Mutating a nanobody against SaV-like

The binder covers a mostly helical surface of the SaV-like target, where acidic side chains lie alongside exposed hydrophobic residues and a lysine.

Target sequence: MSGGHFNYKQIVLLDMADDIGSAIFNNDSTEKDMFGDNIGNRYSPETIAEFEKAVKALKLAYVYAQRIDWLLSGDDGEDSFHKRLQAQLGELK

Starting binder, a 122-residue nanobody: QVQLQESGGGSVQAGGSLKLSCAASGRTDGIYLMGWFRQAPGQDREFVATITILGRTYYADSVKGRFTISRDNAKNTGYLQMNSLKPEDTAVYYCAAAGLFWDPRSLKYDYWGQGTQVTVSS

Folding the sequences together gives this model.
């Protein structure tokens, strides 16, 4: 088990990003849930563009929090911290 | 490097069920998404389902309600339970995986398995 400095609270950032991602995925869906309501919210492209920015910001925050958590917990050294951080940041774009 | 190996494919009658597995090996610490795609002869590869490391799932409309994707993070293994199979589900099924900053609906996953054949007879 790695980490633990933040009591794993940083996972909330990733969970919110996944939840917003689900809303983006379903936005234009015509499918209905078990109560007959549309799963798609049909937000405008401009609104969805902001959701996409939020997903990236939350994932970025999660990456930093996770890397720092491993360093402060002693699960990474500084060399490994920088290598893993740069690798994950490189994937952001 | 990550290697993905599918298993569980085969032939079934319409209405039957199959469960596919996808075992990941190698440098698996960067896997965020595990997913399934399929390709029938003469058609483009199509999205089937994907699951995040946190367990959020996404399904193509054509399989929703019939297929269930899951994963066991401790085993680095993904699963696709396929129920109420139809002849139209006949295809080669591919496991795929991707990192954190990946769109779950994109066909551009980072790692791909070799595929497993699923054949559904009328």
């Amino acid at each position: 088990m790695s980490g633990g400095h933040f009591n794993y609270k940083q996972i909330v950032l990733l969970d919110m990003a996944d939840d917003i991602g689900s809303a983006i995925f379903n936005n234009d869906s015509t499918e209905k849930d078990m109560f007959g309501d549309n799963i798609g919210n049909r937000y405008s492209p401009e609104t969805i563009a902001e959701f996409e920015k939020a997903v990236k910001a939350l994932k970025l925050a999660y990456v930093y929090a996770q890397r720092i958590d491993w360093l402060l917990s002693g699960d990474d050294g500084e060399d490994s911290f920088h290598k893993r951080l740069q690798a994950q940041l490189g994937e952001l774009k | 490097q990550v290697q993905l190996q599918e298993s569980g494919g085969g032939s079934v009658q319409a209405g039957g069920s199959l469960k596919l597995s996808c075992a990941a090996s190698g440098r698996t610490d960067g896997i965020y998404l595990m997913g399934w795609f399929r390709q029938a002869p003469g058609q483009d590869r199509e999205f089937v389902a994907t699951i995040t490391i946190l367990g959020r799932t996404y399904y193509a409309d054509s399989v929703k309600g019939r297929f269930t994707i899951s994963r066991d993070n401790a085993k680095n293994t993904g699963y696709l339970q396929m129920n109420s199979l139809k002849p139209e589900d006949t295809a080669v099924y591919y496991c795929a995986a991707a990192g954190l900053f990946w769109d779950p609906r994109s066909l551009k996953y980072d790692y791909w398995g070799q595929g497993t054949q699923v054949t559904v007879s009328s």

All structures and outcomes here are computed, not measured, and come from assessing modelled interfaces. Numbering runs sequentially along each chain rather than following an antibody scheme. Every mutation is in the binder, and each variant is compared with the parent, the best design so far.

1. What does p.Pro104Phe do in CDR3? It is predicted to be beneficial. Proline makes no lasting contact with the target, whereas phenylalanine lies against target Gly21. A glycine leaves an open patch on a helix, and the flat ring probably helps by covering it. This variant becomes the parent.

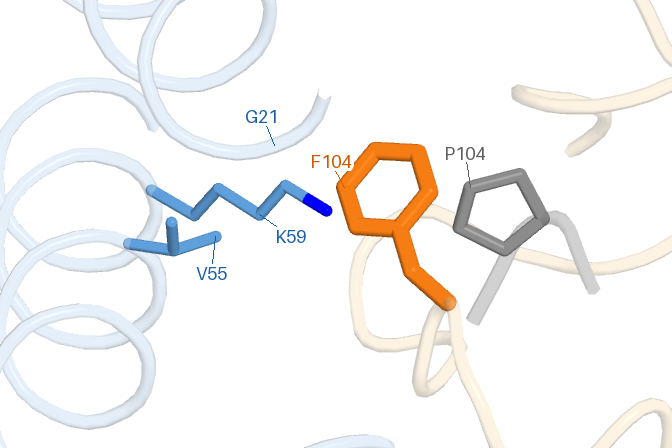
The p.Pro104Phe site with target Gly21, Val55 and Lys59, showing the old side chain in gray, the new one in orange and target residues in blue. The close-ups each come from a single predicted structure, whose polar contacts are dashed; the text follows the consensus of the predictions, so the two can differ.

2. How does p.Leu54Phe + p.Phe104Ile, spanning CDR2 and CDR3, compare? The pair is predicted to be neutral. Phe54 keeps leucine's contacts with target Ile11, Leu14 and Asp15 and adds Asp18, while position 104 trades target Gly21 for Phe25. Binder Arg56 also switches a salt bridge from target Asp19 to Asp18. Both sites may accept other large hydrophobic residues, or a gain may cancel a loss. The parent stays.

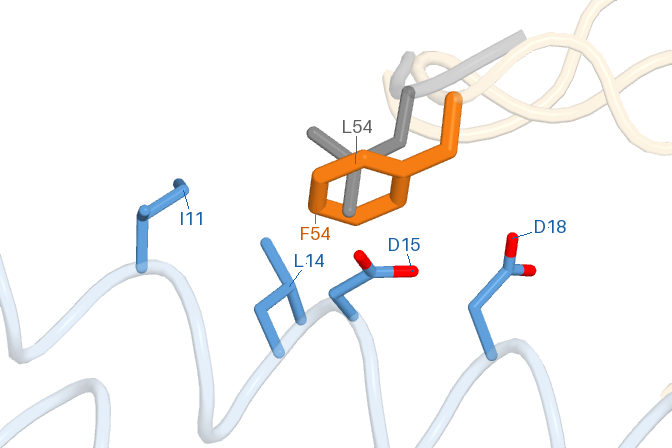
The p.Leu54Phe site with target Ile11, Leu14, Asp15 and Asp18.

3. What follows from p.Phe104Ser? The prediction is deleterious. The ring that covers target Gly21 is gone, and the binder can no longer be placed reliably. Taken with the phenylalanine and isoleucine variants, this suggests that the site favors nonpolar bulk over a small polar group. Phe104 is retained.

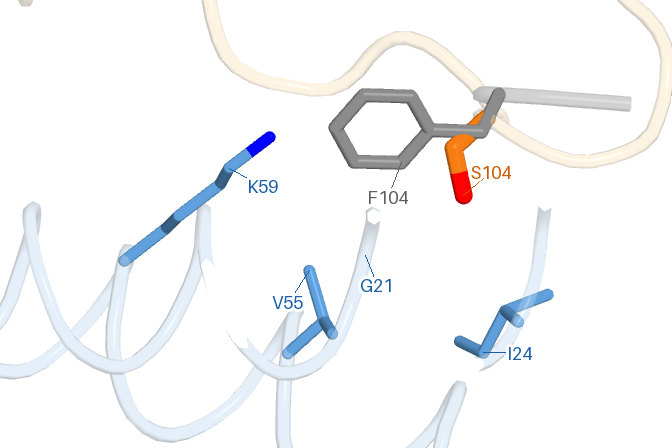
The p.Phe104Ser site with target Gly21, Ile24, Val55 and Lys59.

4. What is the effect of p.Leu54Met + p.Gly99Met? Together they are predicted to be strongly deleterious. In the parent, Leu54 rests on target Ile11, Leu14 and Asp15, and Gly99 in CDR3 just grazes target Glu91. The variant has no dependable binding geometry. A side chain at 99 might crowd the loop, or flexible methionine might fit poorly at 54, but the effects cannot be separated. Neither is kept.

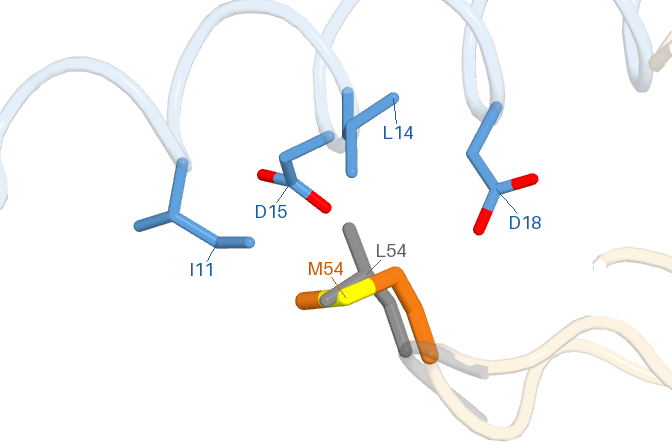
The p.Leu54Met site with target Ile11, Leu14, Asp15 and Asp18.

5. How does p.Asp103Asn fare in CDR3? It comes out neutral in the prediction. Aspartate has no consistent partner here, and asparagine only brushes target Glu52. Removing a negative charge near a glutamate can help, but this position seems too loosely engaged for it to matter. The parent is unchanged.

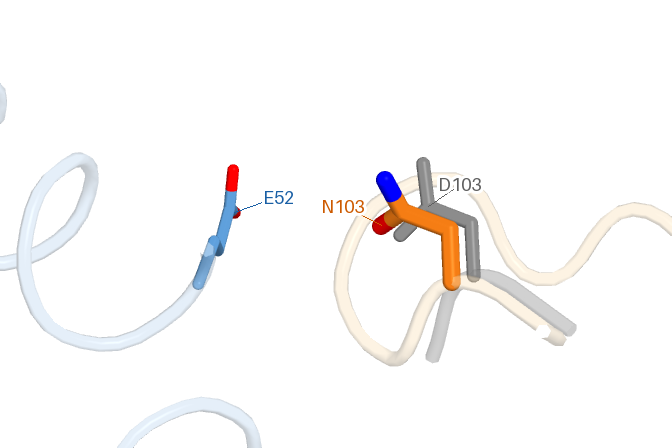
The p.Asp103Asn site with target Glu52.

6. What happens with p.Tyr32Leu in CDR1? A strongly deleterious effect is predicted. Tyrosine sits against target Leu14 and Lys59 and hydrogen-bonds to target Asp18. With leucine, the modelled complex becomes uncertain. Leucine has neither the ring's reach nor its hydroxyl, and either loss could be responsible. Tyr32 stays.

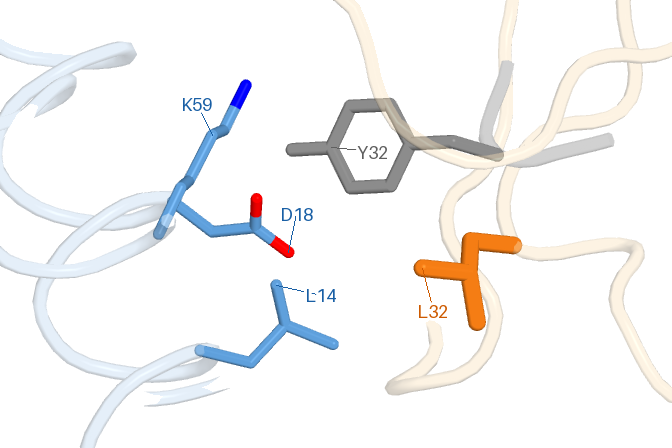
The p.Tyr32Leu site with target Leu14, Asp18 and Lys59.

7. What does p.Tyr59Gln change in CDR2? The mutation is predicted to be neutral. Tyrosine only skims target Phe25, and glutamine makes no persistent contact. Nearby, binder Tyr32 gains contact with target Asp18, and binder Tyr58 loses a hydrogen bond to target Ser22. Position 59 appears peripheral, and the mutation is not adopted.

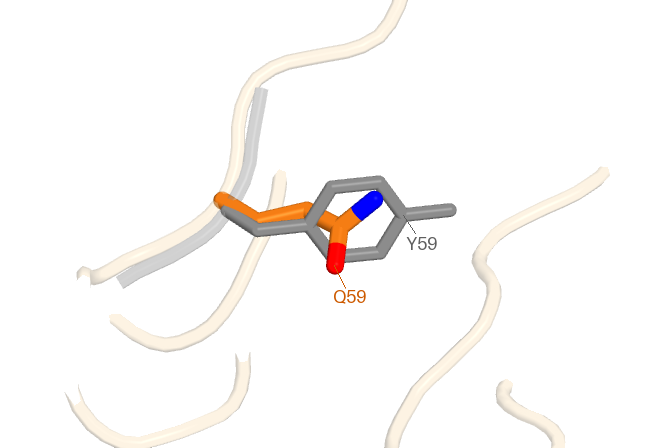
The p.Tyr59Gln site, with no target residue near enough to be drawn.

8. How does p.Tyr58Phe, also in CDR2, compare? This change is predicted to be beneficial. Tyrosine hydrogen-bonds to target Ser22 and the backbone of target Asp18. Phenylalanine gives up those bonds, keeps the ring's contacts with target Ser22 and Phe25, and adds Gly21. Burying a hydroxyl means stripping away its water, and these bonds may not repay that cost. Phe58 joins the parent.

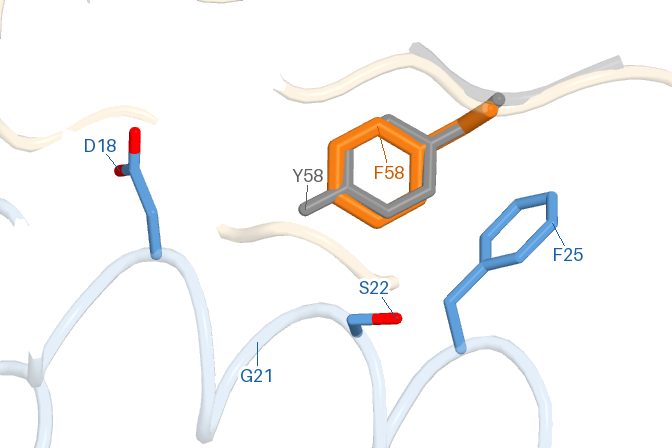
The p.Tyr58Phe site with target Asp18, Gly21, Ser22 and Phe25.

9. What comes of p.Leu33Ala + p.Asp103Asn? The predicted effect is beneficial. Neither residue at CDR1 position 33 steadily engages the target. In this parent, Asp103 lies near the like-charged target Glu52, and asparagine removes that repulsion while making only faint contact. Binder Phe104 gains target Asp18 and Ile24, binder Arg105 gains target Ile48, and binder Phe58 loses target Gly21. CDR3 may be settling differently, but Asn103 alone was neutral in an earlier parent and Ala33 is untested alone, so neither can take the credit. Both are carried forward.

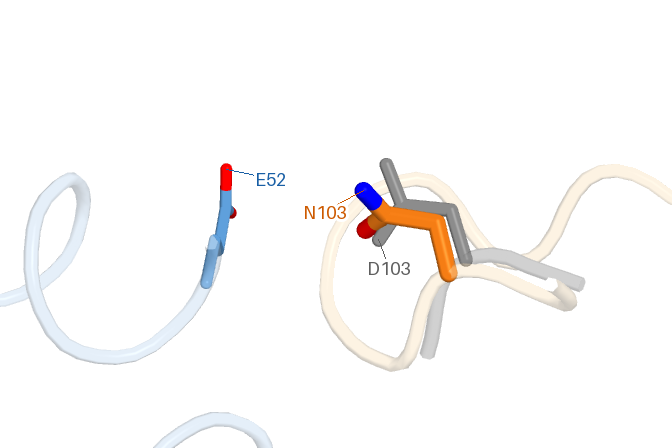
The p.Asp103Asn site with target Glu52.

10. What does p.Arg56Lys do in CDR2? The swap is predicted to be neutral. Arginine forms salt bridges with target Asp15 and Asp19. Lysine keeps the bridge to Asp19 and still leans on target Asp18. Either positive side chain seems to suit this acidic stretch, even without the link to Asp15. Arg56 remains.

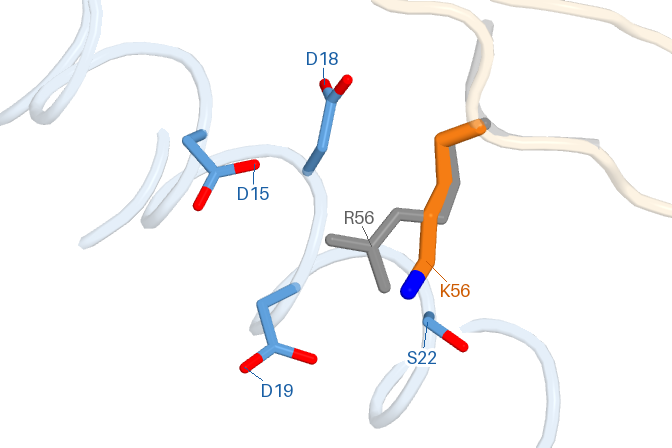
The p.Arg56Lys site with target Asp15, Asp18, Asp19 and Ser22.

11. How does p.Phe58Val + p.Asp110Gln fare? The combination is predicted to be deleterious. Valine still reaches target Phe25 but loses Ser22, while CDR3 position 110 has no regular target contact in either form. Binder Phe104 picks up target Ser22 and Phe25, but binder Tyr32 and Phe101 both lose contact with target Lys59. The smaller residue at 58 is a plausible cause, though this pair cannot establish that. Both mutations are dropped.

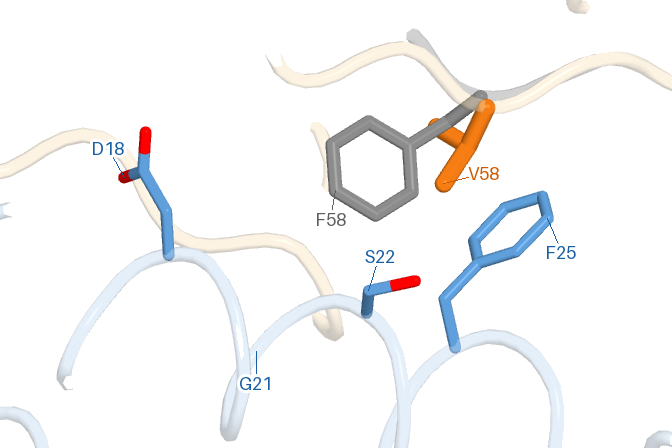
The p.Phe58Val site with target Asp18, Gly21, Ser22 and Phe25.

12. What is the effect of p.Phe58Tyr on the present parent? The reversal is predicted to be deleterious. The hydrogen bond to the backbone of target Asp18 returns, and the ring still meets target Ser22 and Phe25. In agreement with variant 8, an added hydrogen bond need not improve an interface, and this site appears to prefer a wholly nonpolar ring. Phe58 is kept.

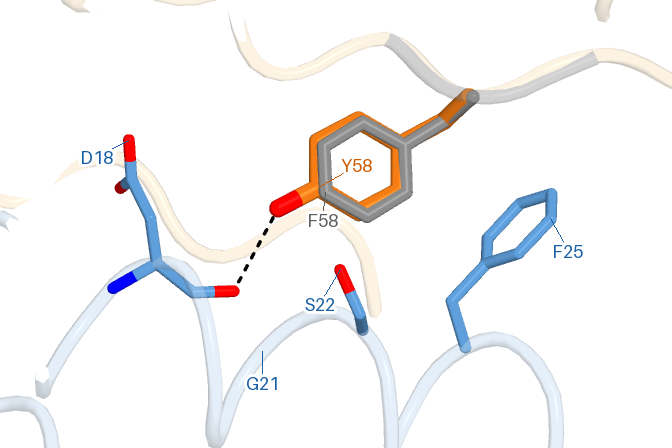
The p.Phe58Tyr site with target Asp18, Gly21, Ser22 and Phe25.

13. What does p.Phe58Val do by itself? It is deleterious in the prediction. Valine again holds target Phe25 and loses Ser22. Farther off, binder Phe101 loses target Leu60, and binder Phe104 loses target Ile24 and Val55. Valine could therefore account for variant 11 without Gln110. Being hydrophobic is apparently not enough here, and the ring's breadth may also steady the CDR3 contacts. The parent stands.

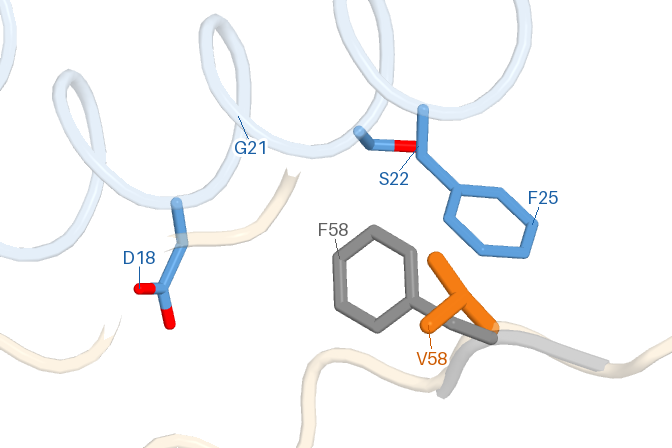
The p.Phe58Val site with target Asp18, Gly21, Ser22 and Phe25.

14. What follows from p.Tyr32Leu + p.Leu54Tyr? This variant is predicted to be strongly deleterious. It removes the tyrosine that bonds to target Asp18 and replaces the leucine lying on target Ile11, Leu14 and Asp15, leaving no trustworthy model of the complex. Leu32 alone had a similar effect earlier, so little can be inferred about Tyr54. Neither mutation is taken up.

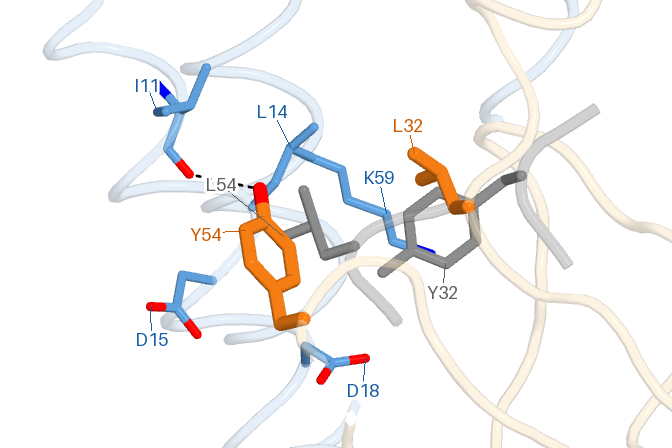
The p.Tyr32Leu + p.Leu54Tyr sites with target Ile11, Leu14, Asp15, Asp18 and Lys59.

15. How does p.Thr52Ile compare in CDR2? The prediction is beneficial. Isoleucine stays against target Asp18 but gives up threonine's hydrogen bond to it. Binder Tyr32 gains close contact with that aspartate and a hydrogen bond to target Lys59. Meanwhile, binder Trp102 loses a backbone hydrogen bond to Lys59, and binder Phe104 leaves Asp18. Isoleucine branches like threonine but is a little larger, so it may fill the space better while Tyr32 satisfies the aspartate. This variant is the new parent.

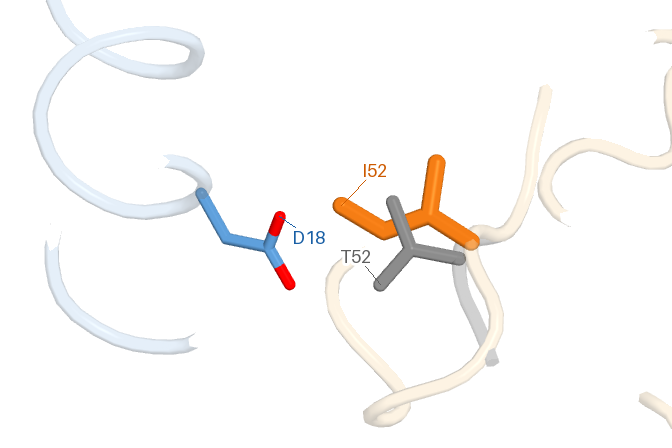
The p.Thr52Ile site with target Asp18.

16. What happens with p.Ile52Tyr? It is predicted to be strongly deleterious. Isoleucine fits against target Asp18, but with tyrosine the binder finds no convincing placement. A site that accommodates threonine and isoleucine probably lacks room for a long, rigid ring. Ile52 is retained.

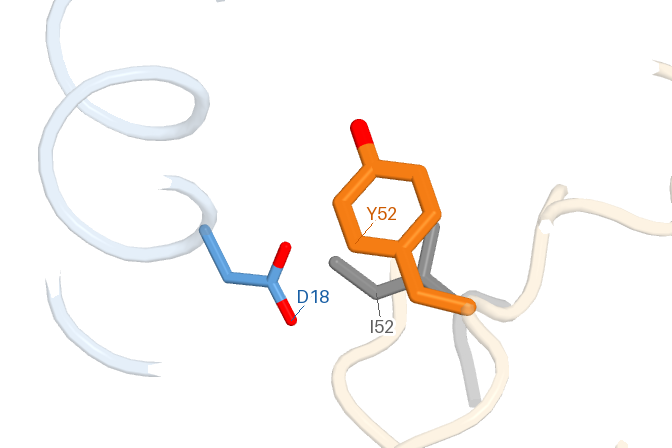
The p.Ile52Tyr site with target Asp18.

The best design overall is variant 15, which carries p.Leu33Ala + p.Thr52Ile + p.Tyr58Phe + p.Asp103Asn + p.Pro104Phe. Its interface is modelled with confidence and is predicted to be far better than the starting one.

Final sequence: QVQLQESGGGSVQAGGSLKLSCAASGRTDGIYAMGWFRQAPGQDREFVATIIILGRTFYADSVKGRFTISRDNAKNTGYLQMNSLKPEDTAVYYCAAAGLFWNFRSLKYDYWGQGTQVTVSS

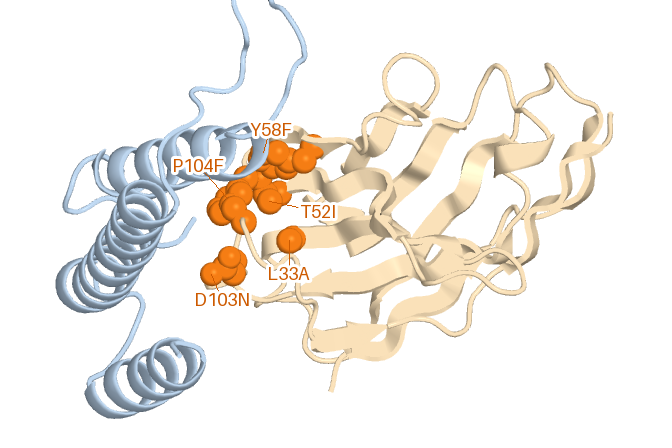
The whole final complex, with the target in pale blue, the binder in pale orange and the side chains that differ from the start as orange spheres.

For this target, the predictions favor nonpolar cover over the helix running from Ile11 to Phe25. That means phenylalanine at binder 58 against target Ser22 and Phe25, a large hydrophobe at binder 104 near target Gly21, Ile24 and Val55, and compact isoleucine at binder 52 against target Asp18. Leucine at binder 54 covers target Ile11 and Leu14.

Polar contacts are favored in particular places: binder Tyr32 links target Asp18 and Lys59, and either arginine or lysine at binder 56 meets the acidic stretch around target Asp19. The final model also sets binder Phe101 against target Lys59, Val63, Glu91 and Leu92, and pairs binder Arg105 and Lys64 with target Glu52 and Glu31 respectively, though no variant tests those binder residues.

The predictions argue against leucine at binder 32, tyrosine at 52, valine or tyrosine at 58, serine at 104, and methionines at 54 and 99 together. At positions 52 and 58, they prefer a well-fitting nonpolar side chain to one that adds a hydrogen bond.